# Fitting a minibinder to cyclic pyranopterin monophosphate synthase

The surface our binder covers runs mainly along one helix of cyclic pyranopterin monophosphate synthase from *Trichodesmium erythraeum*. Leucine, isoleucine and methionine form a greasy middle, with polar and charged side chains around it.

Target sequence: MTRDFSKFEQNLTHLDSEGAVKMVDVSTKVQTIRQAEAAGQVRMLPETFEAIQRGNSPKGDVLGTAKLAGIMAAKQTAQLIPLCHPLPLQKIDIELIPDPHLPGYQIRAMVKTKAETGVEMEALTAVSVAALTLYDMAKALEKSISIELIRLLSKSGGKSGDYMVK

Starting minibinder, 71 residues: GSEDELTEEDLAEFEENKDDIASYLLSAPGPLEEKAAKVQRLLFGKPLSPRMMALMRKLYEKRAAERAAAQ

Co-folded model of the target and the binder:
């Protein structure tokens, strides 16, 4: 059975004809309303989860700090992901939702802009950095905290059509 | 100067994220001015202005007092 590498090469959109890394050219694209939603989860021991729930309750510092970090990271995505364009983000919503069955937190980020390219990476970056910030603030309680399942849930407004995970 | 004035969009974003900004300012180590400068740079894309520093200081002091009173 022979593999067909031509599909693989055709799907690499960030390389020029010499194989060097290249940003996507958006100079001819029309601005549209672009939206993306991403998710992830942070798994921990039940004791760590309960400690965050109790310690966070008086002031909300852990969850609020993680949300802000994710918002700030979404705005800095082009500085972190070299092939992304800087985008003026109009809305960034981040939720860290307690999940007693995990246990831990489900993280959701929704990002919206009017731009020539989508905001999938901004949503993914928001989730990623919110998760890292939660880890950082809780690592004294548990080093085994696991950041899991960072993924795109949906996107809309692009020329290539909408996407929604099943 | 007039370039340092907060836009309506800046003020709206500050108010929208006010609780999360306060959480960061109260939780992170270090001098308030350094933390405020980080928020201004990363959230608003601008160097710290005297007006925004005043807003963040007022927010910080109010929330620190509320935390102390709740103990």
């Amino acid at each position: 059975m022979t593999r067909d590498f031509s599909k693989f090469e055709q799907n690499l959109t960030h390389l020029d004809s010499e194989g060097a890394v290249k940003m996507v050219d958006v100079s001819t694209k029309v601005q549209t309303i672009r939206q993306a939603e991403a998710a992830g989860q942070v798994r921990m021991l039940p004791e760590t989860f309960e400690a965050i729930q109790r310690g966070n309750s008086p002031k909300g510092d852990v969850l609020g700090t993680a949300k802000l970090a994710g918002i700030m990271a979404a705005k800095q995505t082009a500085q972190l992901i070299p092939l992304c364009h800087p985008l003026p983000l109009q809305k960034i919503d981040i939720e860290l939702i307690p999940d007693p069955h995990l246990p831990g937190y489900q993280i959701r980020a929704m990002v919206k802009t009017k731009a020539e390219t989508g905001v999938e990476m901004e949503a993914l970056t928001a989730v990623s950095v919110a998760a890292l910030t939660l880890y950082d603030m809780a690592k004294a309680l548990e080093k085994s905290i696991s950041i899991e399942l960072i993924r795109l849930l949906s996107k809309s407004g692009g020329k290539s059509g909408d996407y929604m995970v099943k | 100067g007039s370039e340092d004035e907060l836009t309506e969009e800046d003020l709206a974003e500050f108010e929208e994220n006010k609780d999360d900004i306060a959480s960061y300012l109260l939780s992170a180590p270090g001098p308030l001015e350094e933390k405020a400068a980080k928020v201004q740079r990363l959230l608003f894309g601008k160097p710290l202005s005297p007006r925004m520093m005043a807003l963040m200081r007022k927010l910080y002091e109010k929330r620190a007092a509320e935390r102390a009173a709740a103990q």

The binder's first helix lays D20, I21, S23 and Y24 along the target between D61 and L68, while binder E13 forms a salt bridge with target K75. From the second helix, L42 and L43 meet target M72, K75 and Q76.

All structures and outcomes here are computed predictions, untested by experiment. We compare each variant with the running best, initially the starting design.

## 1. R67Q

With R67Q, is binding to the target tightened or loosened?

Prediction: Loosened, by the look of it.

R67, in the binder's third helix, has no stable partner on the target, yet with neutral glutamine there the binder cannot be placed reliably. The contacts do not explain this loss.

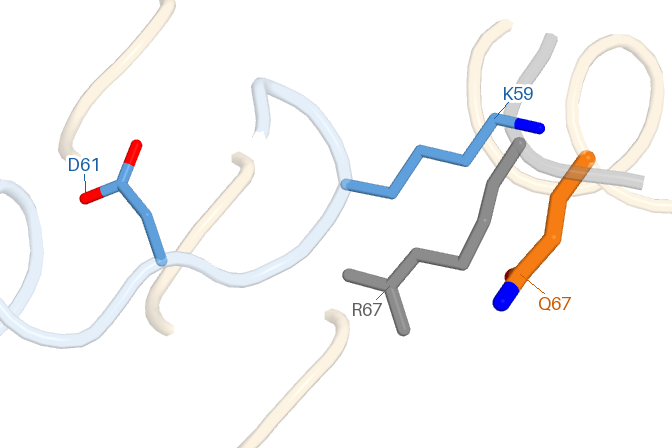
R67Q near target K59 and D61, with the old side chain gray, the new one orange and target residues blue. In every panel, a dashed line is a polar contact in that particular model; the description keeps to bonds found in a majority of the models.

## 2. S23D and K62E

Does the variant with S23D and K62E hold on more tightly?

Prediction: Seemingly not; its grip loosens greatly.

Binder S23 nestles against target D61 and G64 and makes a backbone hydrogen bond to T65, whereas K62, in the binder's third helix, makes no lasting contact. The variant's binding position is uncertain. Aspartate may crowd the serine's site or repel target D61, but we cannot separate the two substitutions.

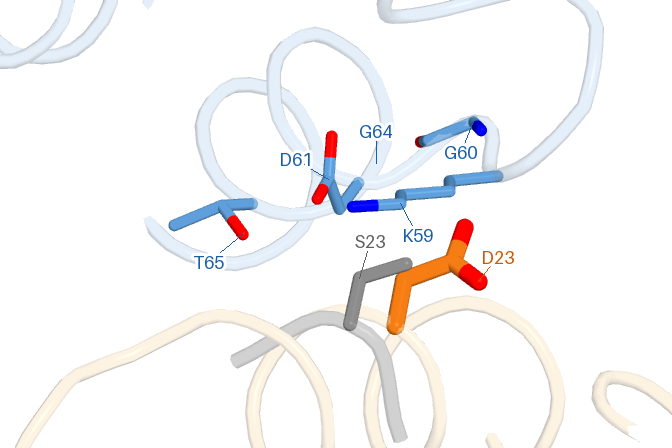
S23D with target K59, G60, D61, G64 and T65.

## 3. Y24Q and L42F

Is Y24Q with L42F expected to enhance or reduce affinity?

Prediction: Expected to reduce it sharply.

Binder Y24 rests on target T65 and L68, and binder L42 on target M72 and Q76. No convincing arrangement survives their replacement. Losing the tyrosine ring may uncover the greasy patch, or phenylalanine may fit poorly where leucine sat.

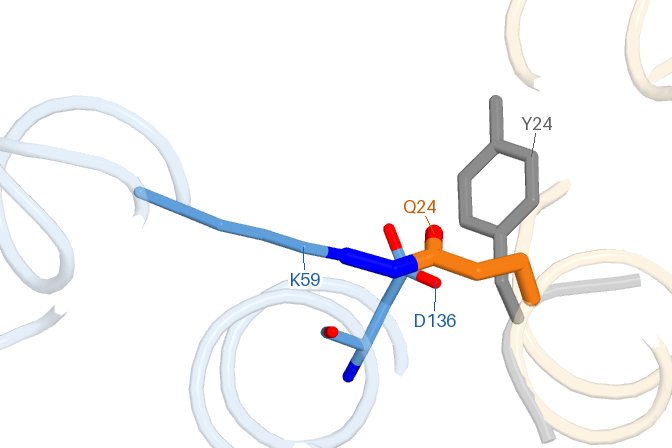
Y24Q with target K59 and D136, the old binder laid onto the new pose.

## 4. S27N

Should S27N go into the affinity-maturation round?

Prediction: No; it seems to undermine binding.

S27, in the binder's first helix, only grazes target D61, T65 and M137. Asparagine hydrogen-bonds to T65 and the D61 backbone and leans on M137, while binder S23 also gains hydrogen bonds. However, binder L42 loses its backbone bond to target Q76, and binder L43 its packing against target M72 and K75. Gains at one end apparently cost more at the other.

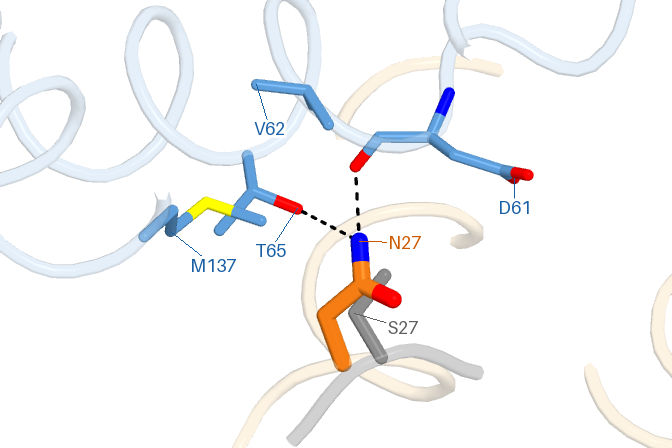
S27N among target D61, V62, T65 and M137.

## 5. S23K and R67E

Does S23K with R67E improve binding, or is it a liability?

Prediction: A serious liability.

Long lysine replaces the compact serine beside target G64, and the binder's third helix undergoes a charge reversal. We might expect lysine to pair with target D61, but no dependable complex emerges. Either substitution could be responsible.

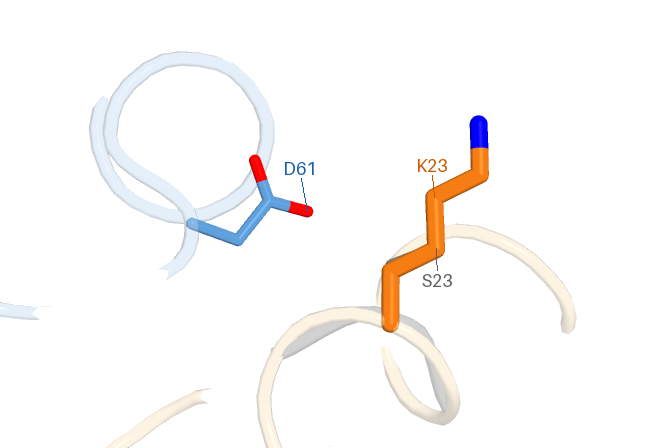
S23K with target D61, the old binder overlaid on the new pose.

## 6. N17V and S23Y

With N17V and S23Y, is binding tightened or loosened?

Prediction: Loosened, it appears.

N17, in the binder's first helix, just brushes target I71. Valine could suit that nonpolar neighbour, while tyrosine may be too large for the serine's place. With the docking uncertain, neither idea can be checked.

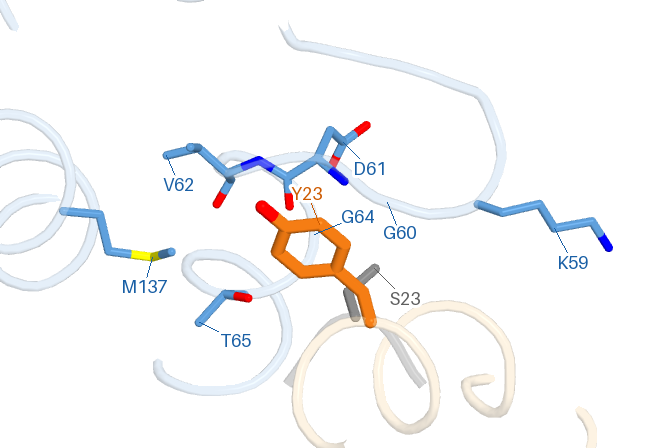
S23Y with target residues including D61, G64, T65 and M137.

## 7. S23H

Does the S23H variant hold on to the target more tightly?

Prediction: Seemingly not; its grip is far weaker.

Here binder position 23 changes alone, and that suffices to leave the complex poorly defined. Target G64 has no side chain, so a neighbouring helix can approach closely. Serine probably permits that approach where a histidine ring obstructs it.

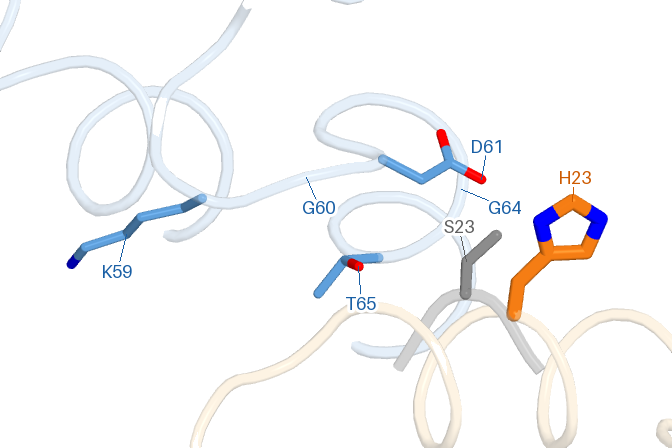
S23H beside target K59, G60, D61, G64 and T65.

## 8. S23F and R41Q

Is S23F with R41Q expected to be affinity-enhancing or affinity-reducing?

Prediction: Expected to be strongly reducing.

R41, in the binder's second helix, only skims target Q76, whereas binder S23 sits within the interface. The variant finds no trustworthy fit. Phenylalanine's bulk is the likelier cause, although R41Q may contribute.

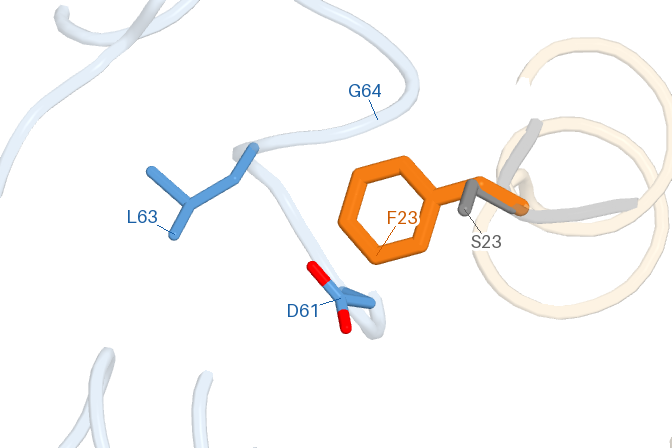
S23F with target D61, L63 and G64, the old binder superimposed on the new pose.

## 9. E13K and L43Q

Should E13K and L43Q go forward into affinity maturation?

Prediction: No; together they seem to undermine binding badly.

Both original residues engage target K75: binder E13 by a salt bridge, and binder L43 by packing and a backbone hydrogen bond. L43 also touches target M72. The new placement is unreliable, but lysine plausibly repels K75, and glutamine offers less nonpolar surface. Their separate costs are unknown.

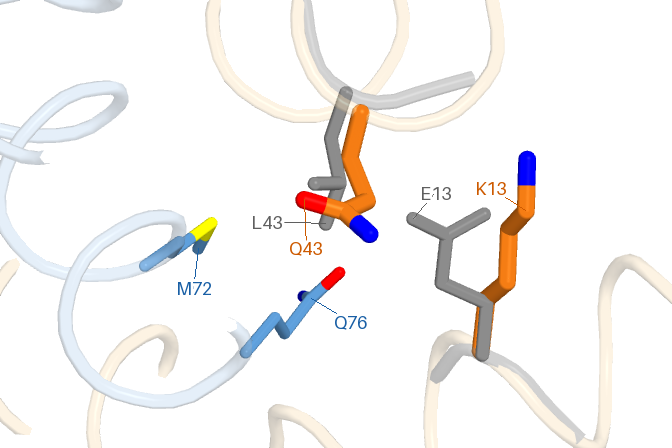
L43Q and E13K with target M72 and Q76, the old binder laid onto the new pose.

## 10. S23R

Does S23R improve binding, or is it a liability?

Prediction: A major liability.

Arginine could in principle pair with target D61, yet serine's close contacts give way to an unresolved interface. Every replacement tried here, whether acidic, basic or aromatic, is larger than serine, which suggests that space is the constraint. The starting design remains the running best.

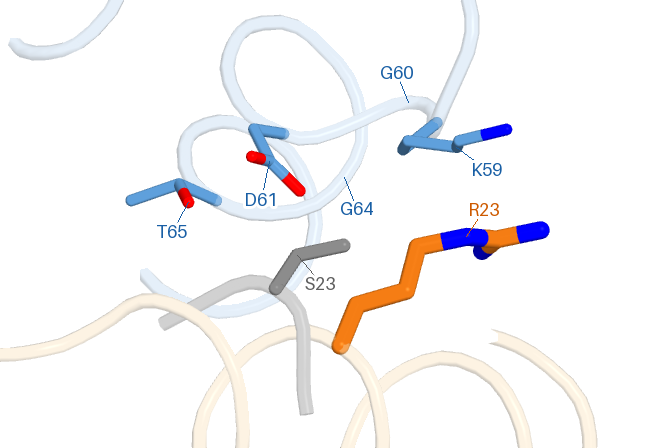
S23R against target K59, G60, D61, G64 and T65.

## 11. R67M

With R67M, is binding tightened or loosened?

Prediction: Seemingly neither.

Unlike the unengaged arginine, methionine settles against target loop residues P58 and K59. Binder R63 gains a salt bridge to target D61, while binder D20 loses contact with target L68. These shifts may cancel, and the substitution is not kept.

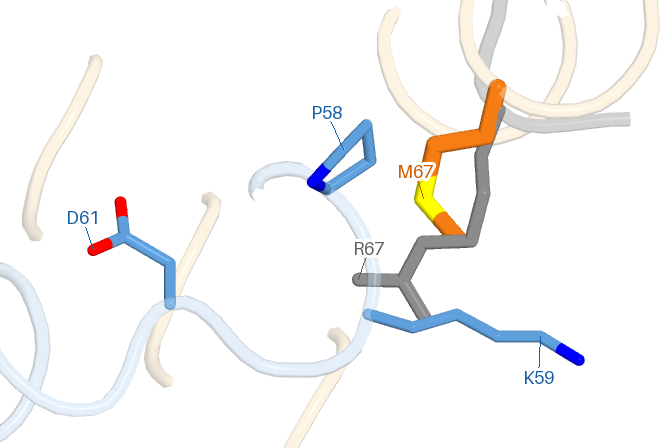
R67M beside target P58, K59 and D61.

## 12. N17R

Does the N17R variant hold on more tightly?

Prediction: Seemingly yes.

Where asparagine scarcely reaches target I71, arginine lies against it and hydrogen-bonds to the backbone of target I92. Its long hydrocarbon stem probably suits the isoleucine while leaving its polar tip free to bond. This variant becomes the running best.

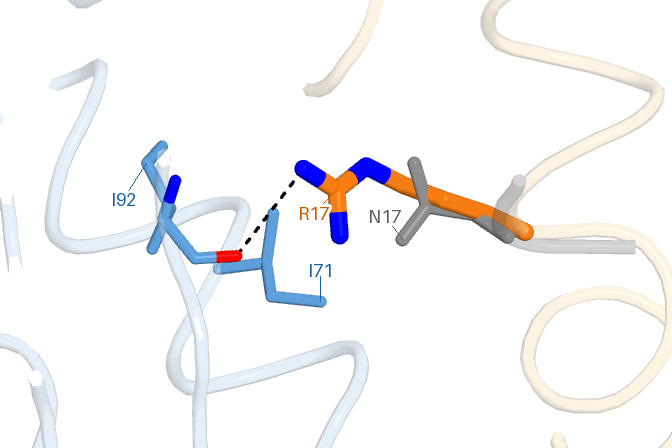
N17R with target I71 and I92.

## 13. L26W

Is L26W expected to enhance or reduce affinity?

Prediction: Expected to enhance it greatly.

L26, in the binder's first helix, has no consistent target contact, and tryptophan only grazes target D61. Binder R63 gains a salt bridge to D61, but that bridge also appears with R67M, which brings no predicted gain. The ring may help brace the binder's helices, though the contacts do not explain so large an effect. L26W joins N17R in the running best.

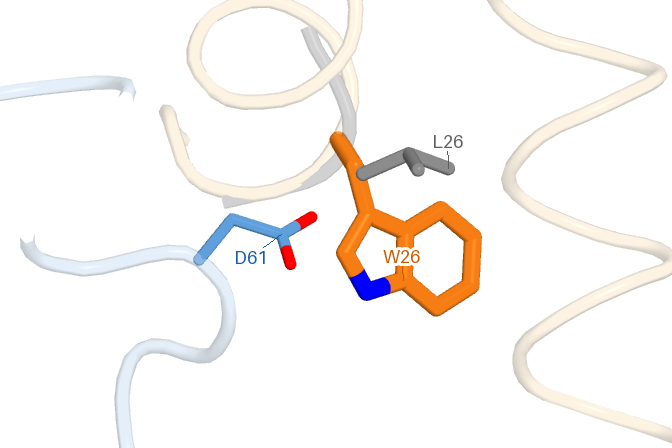
L26W near target D61.

## 14. R17L and L42Q

Should R17L and L42Q go into the affinity-maturation round?

Prediction: Yes; together they seem to boost binding.

Binder L17 still rests on target I71 but gives up the bond to target I92, suggesting that nonpolar contact is sufficient here. Binder Q42 preserves leucine's packing against target M72 and Q76 and its backbone bond to Q76, and its amide may suit this partly polar edge. Neither substitution can take the credit alone, and both are kept.

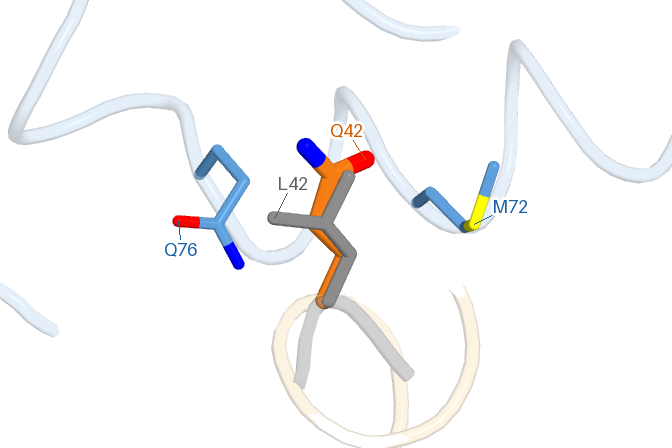
L42Q beside target M72 and Q76.

## What this target wants

The best design overall carries N17L, L26W and L42Q relative to the start. It is predicted to bind far better, with a confidently modelled interface.

Final sequence: GSEDELTEEDLAEFEELKDDIASYLWSAPGPLEEKAAKVQRQLFGKPLSPRMMALMRKLYEKRAAERAAAQ

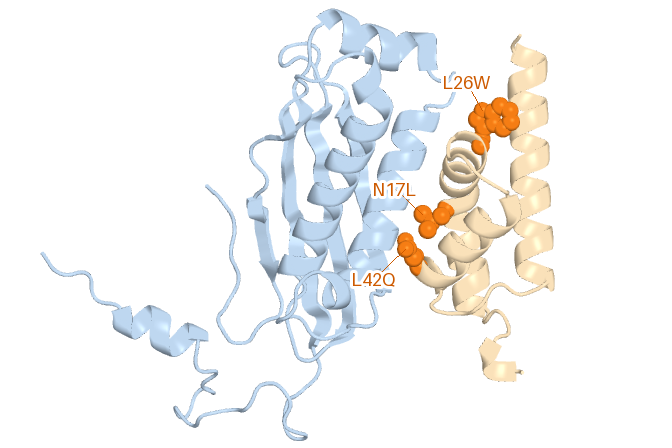
The final complex, with the target pale blue, the binder pale orange and side chains that differ from the start as orange spheres.

The predictions favor nonpolar cover for the middle of the target helix: binder I21 and Y24 on target L68, binder L43 on target L68 and M72, and a side chain such as leucine at binder position 17 reaching target I71. Around this core, the final model has complementary charges, pairing binder E13 with target K75, binder D20 with target K67, and binder R63 and R67 with target D61.

Within the binder, they also favor tryptophan at 26 despite its scant direct contact, and accept glutamine at 42 alongside L17. They disfavor asparagine at 27, glutamine at 67, and the pairs Y24Q with L42F and E13K with L43Q. Most consistently, they favor keeping a small serine at 23, opposite target G64, and avoiding anything bulkier there.